# Substitutions in a minibinder against a Longibacter salinarum nucleotidyltransferase

The target is a nucleotidyltransferase from Longibacter salinarum.

Target sequence: MRIRDVPESDATRRLSTFTRLPANSERTESALESARSTLEDIYGDRLIRLILFGSHARGDAHADSDVDLLVVLEGSVDPYEEARRTSGVVVDAAVEQGVALSLTHLSASDWMDTTRSFVRNARRDGVEL

Starting minibinder sequence: MEEEERRERERERAVRAILKRIGALAREMRDVDPDDAEEILRRIVDIIRENNPLFNRQDRKLLLRIIRNLLEANPFAGEARFEGVRILRAD

The two are predicted to dock like this:
Amino acid sequence: MRIRDVPESDATRRLSTFTRLPANSERTESALESARSTLEDIYGDRLIRLILFGSHARGDAHADSDVDLLVVLEGSVDPYEEARRTSGVVVDAAVEQGVALSLTHLSASDWMDTTRSFVRNARRDGVEL
Amino acid sequence: MEEEERRERERERAVRAILKRIGALAREMRDVDPDDAEEILRRIVDIIRENNPLFNRQDRKLLLRIIRNLLEANPFAGEARFEGVRILRAD
Repeated sequence: MRIRDVPESDATRRLSTFTRLPANSERTESALESARSTLEDIYGDRLIRLILFGSHARGDAHADSDVDLLVVLEGSVDPYEEARRTSGVVVDAAVEQGVALSLTHLSASDWMDTTRSFVRNARRDGVEL
Repeated sequence: MEEEERRERERERAVRAILKRIGALAREMRDVDPDDAEEILRRIVDIIRENNPLFNRQDRKLLLRIIRNLLEANPFAGEARFEGVRILRAD
């Protein structure tokens, strides 16, 4: 696996185990910690990166903003199968923390494809959990 | 003033209980075959319809996120997928 070979021009911020996240509420941080723990249980070594992106990563989120989480996985990604595997993560965030969590699943190879604006934006703004 | 605050706390408790019921049903969907999953989704939609007047804007946002998540995970869910979204977006 080689997705950790990050070009020098791409700055993905990295936080050690649940240190403080900029501009995030306690509920949001709790939801992210629970999601990370569950995703690690579901995927094991297949989980390559877990990246907060969107308004919460930029620090301009409001109370109605979804918490956007990018799940980068080894191997091919079938969006429907991955949504099934991780459905409980989204449900638990809503029920237990009152947080609207949105998961995006991406293969490691797609994460390396910087011709896609989504990937460039996430690499620029994202905060790795 | 005090009565309004008490009513809001009661509403919040009721909505929390409803979310827990929906969450339990949503978790069951992972462990059943597609026909049973669609039936569970219909039960979730019925719960939302029955309690729709209790939900404020934030509640609807959370419920809509749950419904969309379940639809992404169960694309075969027929008419129930549209009804749940329609109910939550109408208000």

All complexes described here are computer models, and the binding outcomes drawn from them are predictions, not measurements.

## Round 1: R65S

The binder substitution R65S scores below the starting design, which remains the baseline. In the binder's third helix, R65 forms a salt bridge with target D66 and lies against V90, A100, L101 and S102. Serine, short and uncharged, retains only A100. Binder N69 also loses its hydrogen bonds to target S87, and a new contact between binder K61 and target S65 apparently does not compensate.

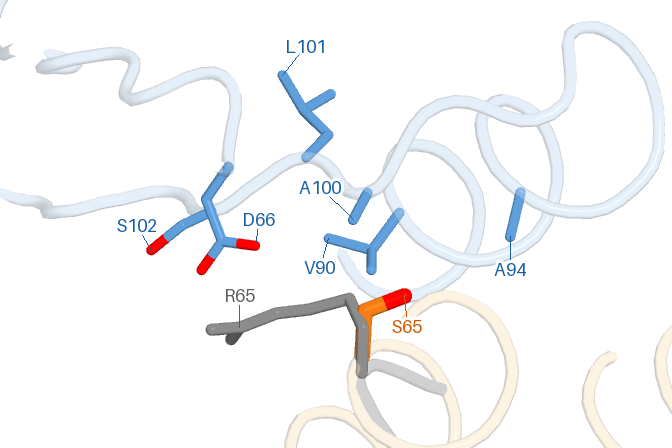
R65S near target D66, V90, A100, L101 and S102, with the old side chain in gray, the new one in orange and target residues in blue. Throughout, dashed lines are the polar contacts of just the one model drawn; the description keeps to bonds found in a majority of the models.

## Round 2: L19R and I66S

Together, L19R and I66S score far below the baseline. Binder L19, in the first helix, only grazes target V95, while I66, in the third, rests against A94. The variant cannot be placed reliably on the target. Making these hydrophobic positions charged or polar may disrupt the interface or the binder's fold, but the individual effects are unresolved.

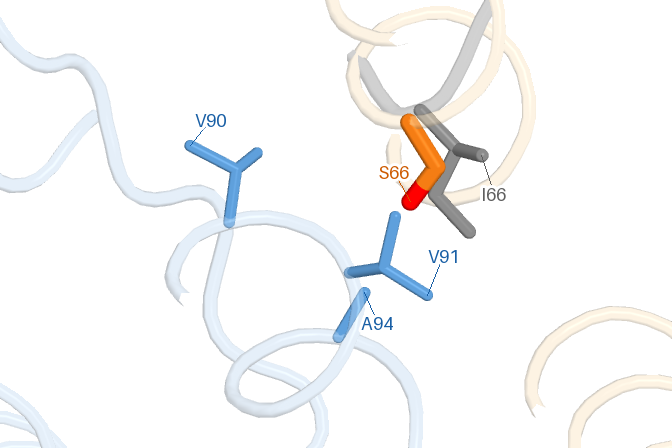
I66S beside target V90, V91 and A94.

## Round 3: L62A

L62A is predicted to be very harmful. Binder L62, in the third helix, fits against target A94, G98, V99 and A100, and with alanine no dependable binding arrangement emerges. A methyl group is probably too small to cover this largely nonpolar patch.

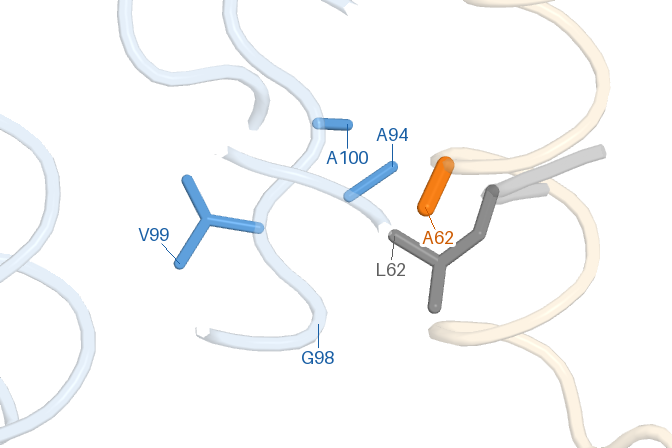
L62A with target A94, G98, V99 and A100.

## Round 4: L62A and E72F

Combining L62A with E72F also scores far below the baseline, leaving the binder's placement uncertain. Binder E72, further along the third helix, lies at the fringe of target Y80 and A83. An aromatic ring there does not rescue the loss of leucine, and since L62A alone is so damaging, little can be concluded about E72F.

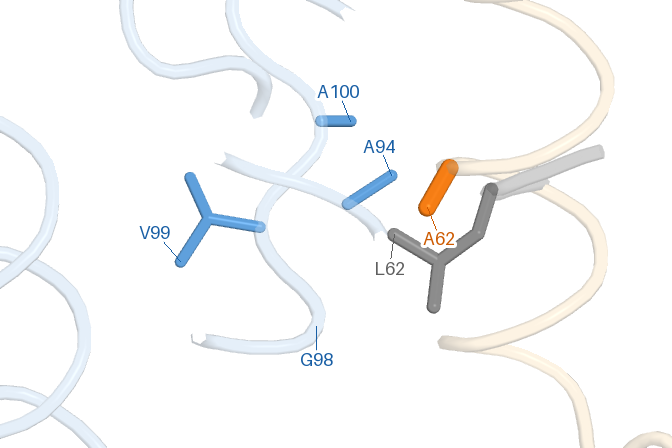
L62A, one of the paired substitutions, facing target A94, G98, V99 and A100.

## Round 5: R16H and K61D

R16H with K61D is predicted to be harmful. Binder K61, in the third helix, meets an acidic target loop, lying against D64, hydrogen bonding to its backbone and forming a salt bridge with D66. Aspartate loses these interactions and puts a negative charge near D64. In the first helix, binder R16 skims target V95 and E96, and histidine skims only V95. Charge reversal is the likelier cause, although it is not tested alone.

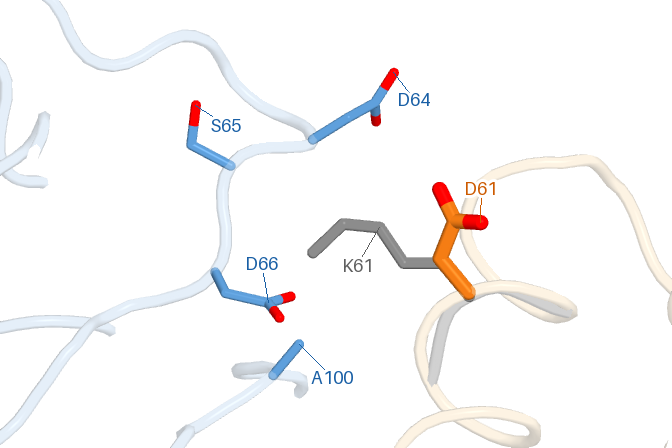
K61D next to target D64, S65, D66 and A100.

## Round 6: K61P

On its own, K61P scores far below the baseline. Proline gives up the lysine's interactions with target D64 and D66 and only brushes A100, while binder N69 loses its hydrogen bond to the target S87 side chain. Proline also lacks a backbone amide hydrogen and may distort the helix, which could explain a larger penalty than that of the aspartate-containing variant.

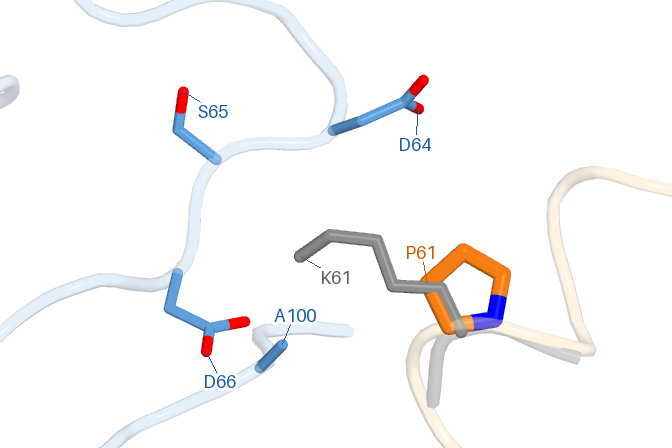
K61P alongside target D64, S65, D66 and A100.

## Round 7: R65E

The charge reversal R65E is predicted to be strongly harmful. The salt bridge to target D66 becomes a close approach of like charges, and of the other target contacts only A100 survives. Binder N69 again loses its hydrogen bonds to target S87, although binder R30 gains a backbone hydrogen bond with target R84. Repulsion plausibly makes glutamate more costly than serine.

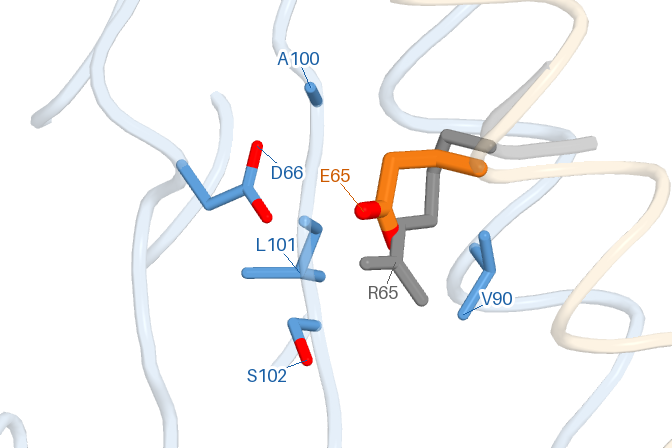
R65E among target D66, V90, A100, L101 and S102.

## Round 8: A26D and L62F

The pair A26D and L62F scores far below the baseline and yields no trustworthy model of the complex. Binder A26, in the first helix, sits against target V91, a poor neighbor for a carboxylate. Phenylalanine keeps binder position 62 hydrophobic but may be too bulky for the leucine's site between target A94 and A100. Either substitution could be responsible.

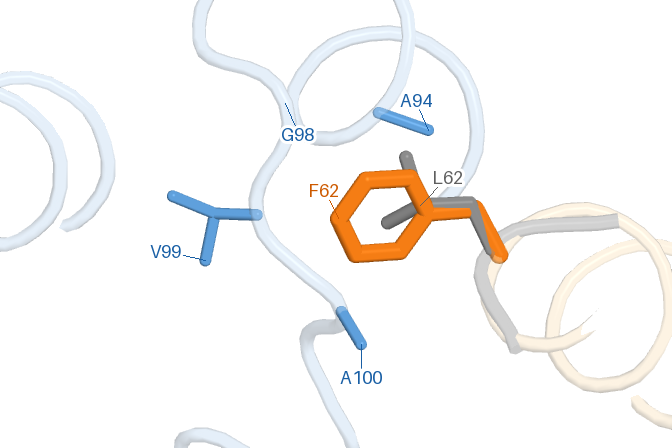
L62F with target A94, G98, V99 and A100.

## Round 9: L19T and G23A

L19T and G23A, both in the binder's first helix, are jointly predicted to be very harmful. Threonine makes fuller contact with target V95 than leucine does, and alanine, like glycine, has only marginal contact with V91 and V95. Elsewhere, binder N69 loses its hydrogen bond to the target S87 side chain. The local contacts do not explain so large a drop.

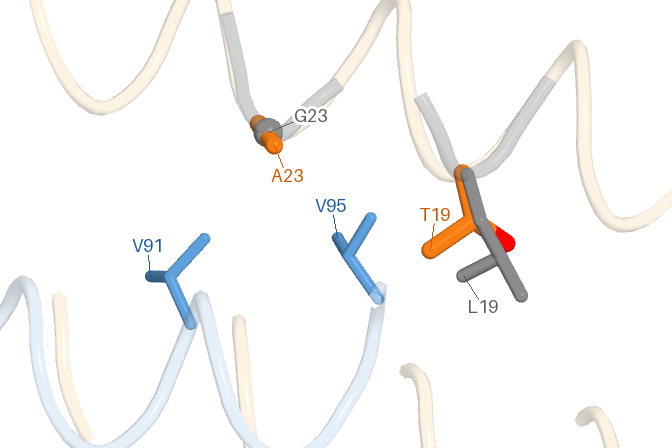
G23A and L19T near target V91 and V95.

## Round 10: K61R and R65K

K61R with R65K scores above the baseline and replaces it. Binder R61 preserves the lysine's interactions with target D64 and D66 and adds a hydrogen bond to the backbone of target S65. Binder K65 keeps the D66 salt bridge and the contacts with V90 and A100, and now hydrogen bonds to S102. Retaining positive charge while adjusting hydrogen bond geometry may account for the gain, which cannot be assigned to either substitution alone.

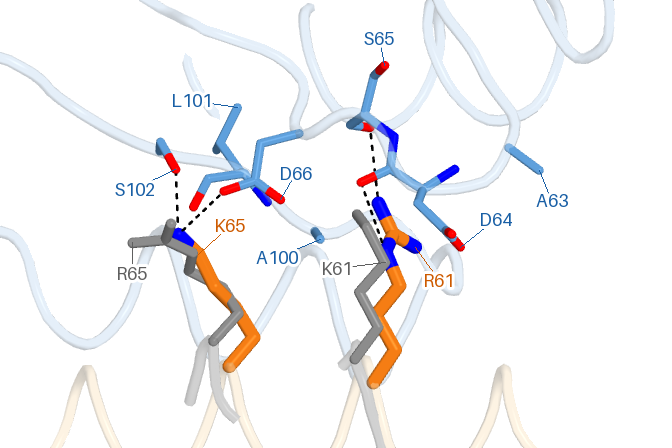
R65K and K61R with target D64, S65, D66, A100 and S102.

## Round 11: L70H

L70H scores far below the new baseline. Binder L70, in the third helix, is in only light contact with target S87 and V91, and histidine retains a light contact with V91. The larger losses lie elsewhere: binder A26, R27 and P75 part from target V91, E96 and Y80, respectively. This suggests that leucine helps position the binder's helices in a way that a polar ring cannot.

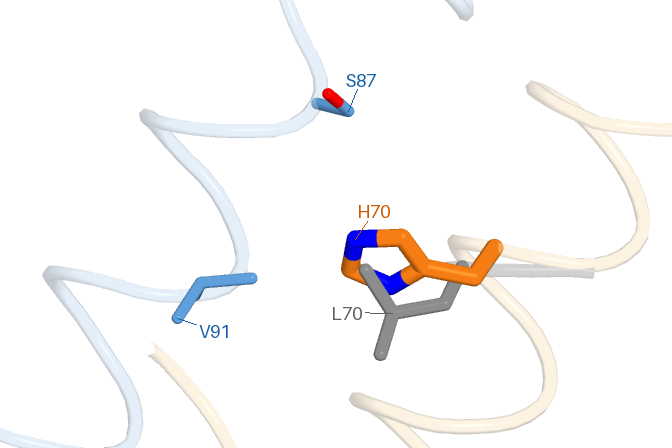
L70H close to target S87 and V91.

## Round 12: L62A

Applied to the updated baseline, L62A is again predicted to be very harmful. Without the binder leucine against target A94, G98, V99 and A100, the complex cannot be modeled with confidence. The revised polar contacts on either side evidently cannot replace this hydrophobic anchor.

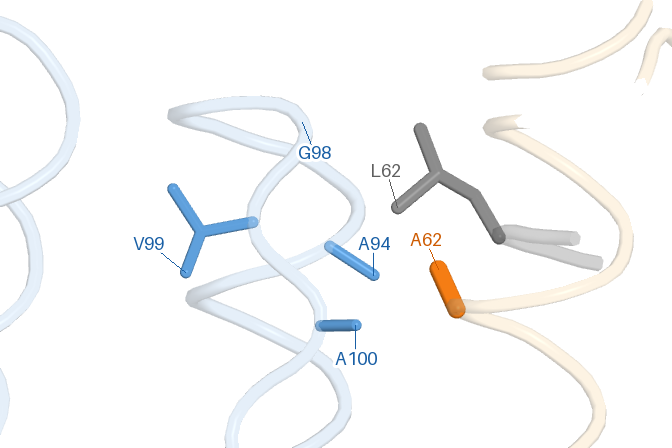
L62A opposite target A94, G98, V99 and A100.

## Round 13: Q58R

Q58R is predicted to be helpful and is carried forward as the baseline. Early in the binder's third helix, Q58 hardly reaches target A63 and G98, whereas the longer arginine hydrogen bonds to the G98 backbone. That bond may outweigh both the arginine's proximity to positively charged target R27 and the lost contact between binder P75 and target Y80.

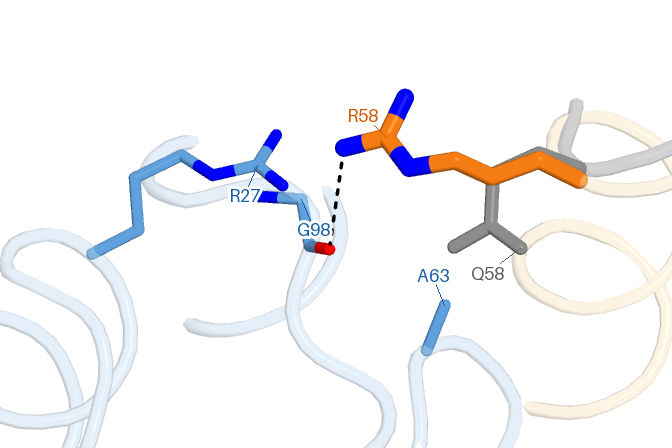
Q58R with target R27, A63 and G98.

## Round 14: K20H and R61E

The variant carrying K20H and R61E scores below the baseline. In the binder's first helix, K20 forms a salt bridge with target E96, while histidine rests on V95 instead. Glutamate at binder position 61 forfeits the interactions with target D64 and D66 and brings like charge near D64. Binder R58 gains a salt bridge to D64, which may soften the loss. Each substitution removes a charge pair, so both may contribute.

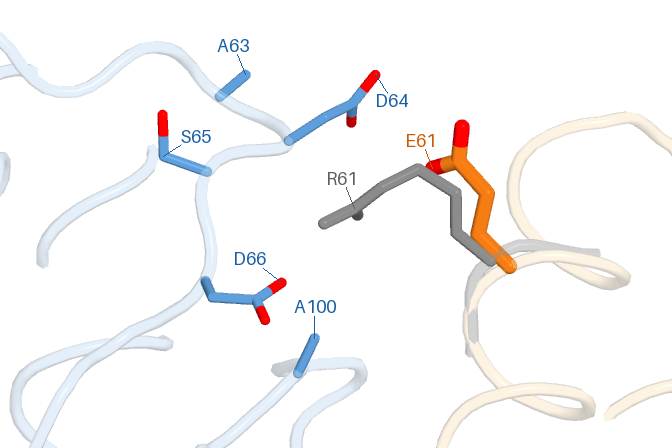
R61E beside target A63, D64, S65, D66 and A100.

## Round 15: N69D

Despite preserving side-chain size, N69D scores far below the baseline. Binder N69, in the third helix, hydrogen bonds to the backbone and side chain of target S87. Aspartate still lies against S87 and V90 but loses those bonds, probably because it lacks the amide's hydrogen donor, and it places a charge beside nonpolar V90. Binder K65 also loses target L101, while binder P75 regains target Y80.

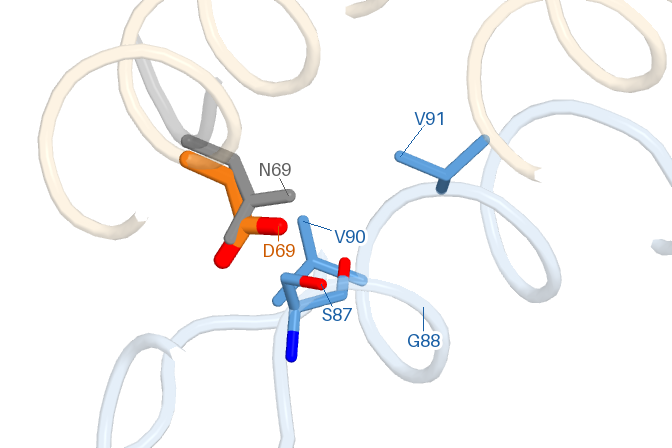
N69D near target S87, G88, V90 and V91.

## Round 16: N69Q

N69Q is predicted to be harmful, though less so than N69D. Glutamine stays against target S87 and V90, but its amide hydrogen bonds to the A83 backbone instead of S87. Binder R30 gains a backbone hydrogen bond with target R84, and binder P75 recovers target Y80. The site appears to favor a neutral amide with the shorter reach of asparagine.

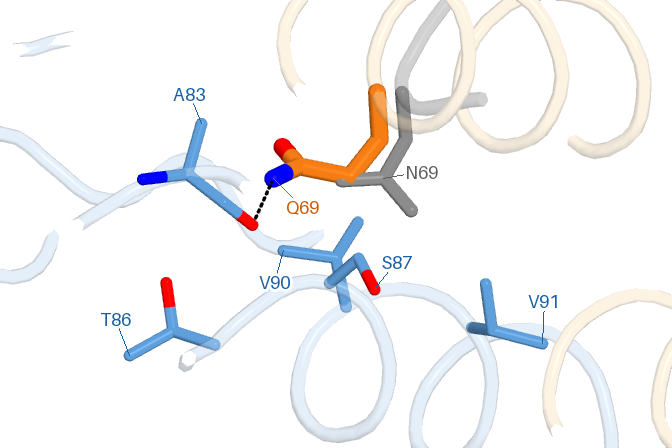
N69Q with target A83, T86, S87, V90 and V91.

## Round 17: K65E

K65E scores far below the baseline. Glutamate touches target L101 and S102 but loses V90, A100 and the S102 hydrogen bond, and faces D66 with like charge. Binder N69 loses its hydrogen bonds to target S87, and binder R27 its salt bridge to E96. Added contacts from binder I66, A73 and P75 to target V91, A83 and Y80, respectively, appear insufficient to offset the charge reversal.

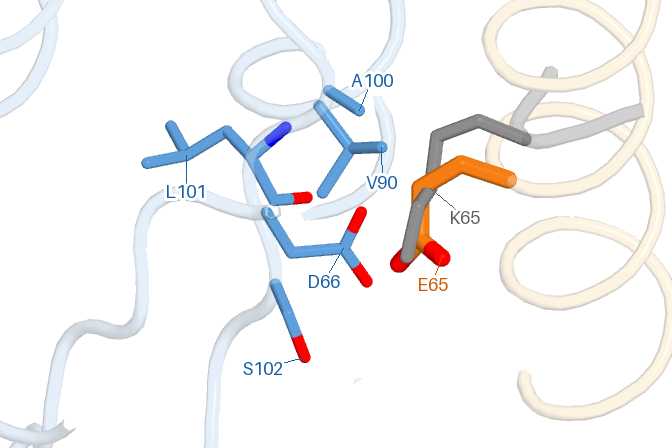
K65E among target D66, V90, A100, L101 and S102.

## Final design and target preferences

The best design is the round 13 baseline, carrying Q58R, K61R and R65K. It scores far above the starting design, and its interface is predicted with confidence.

Final sequence: MEEEERRERERERAVRAILKRIGALAREMRDVDPDDAEEILRRIVDIIRENNPLFNRRDRRLLLKIIRNLLEANPFAGEARFEGVRILRAD

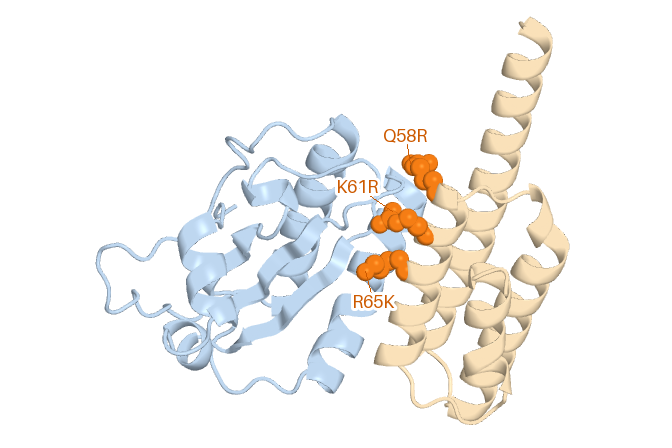
The final complex, with the target in pale blue, the binder in pale orange and side chains that differ from the start as orange spheres.

The predictions favor an interface carried mainly by the binder's third helix. Positive side chains at binder positions 61 and 65, best as arginine and lysine respectively, complement target D64 and D66, with binder R57 also pairing with D64. Arginine at 58 reaches the target G98 backbone. Leucine at 62 covers target A94 and G98 to A100, flanked by binder I66, and asparagine at 69 supplies the hydrogen bonds to target S87. Leucine at 70 appears to matter despite little direct contact. From the first helix, binder A26 meets target V91, while binder K20 and R27 engage target E96 and, for R27, also D92, although these positions are not tested individually.

The predictions disfavor acidic residues facing the target's acidic loop, proline at binder position 61, and truncation to alanine at 62 or serine at 65. They also disfavor histidine at 70 and even the conservative replacement of N69 by aspartate or glutamine.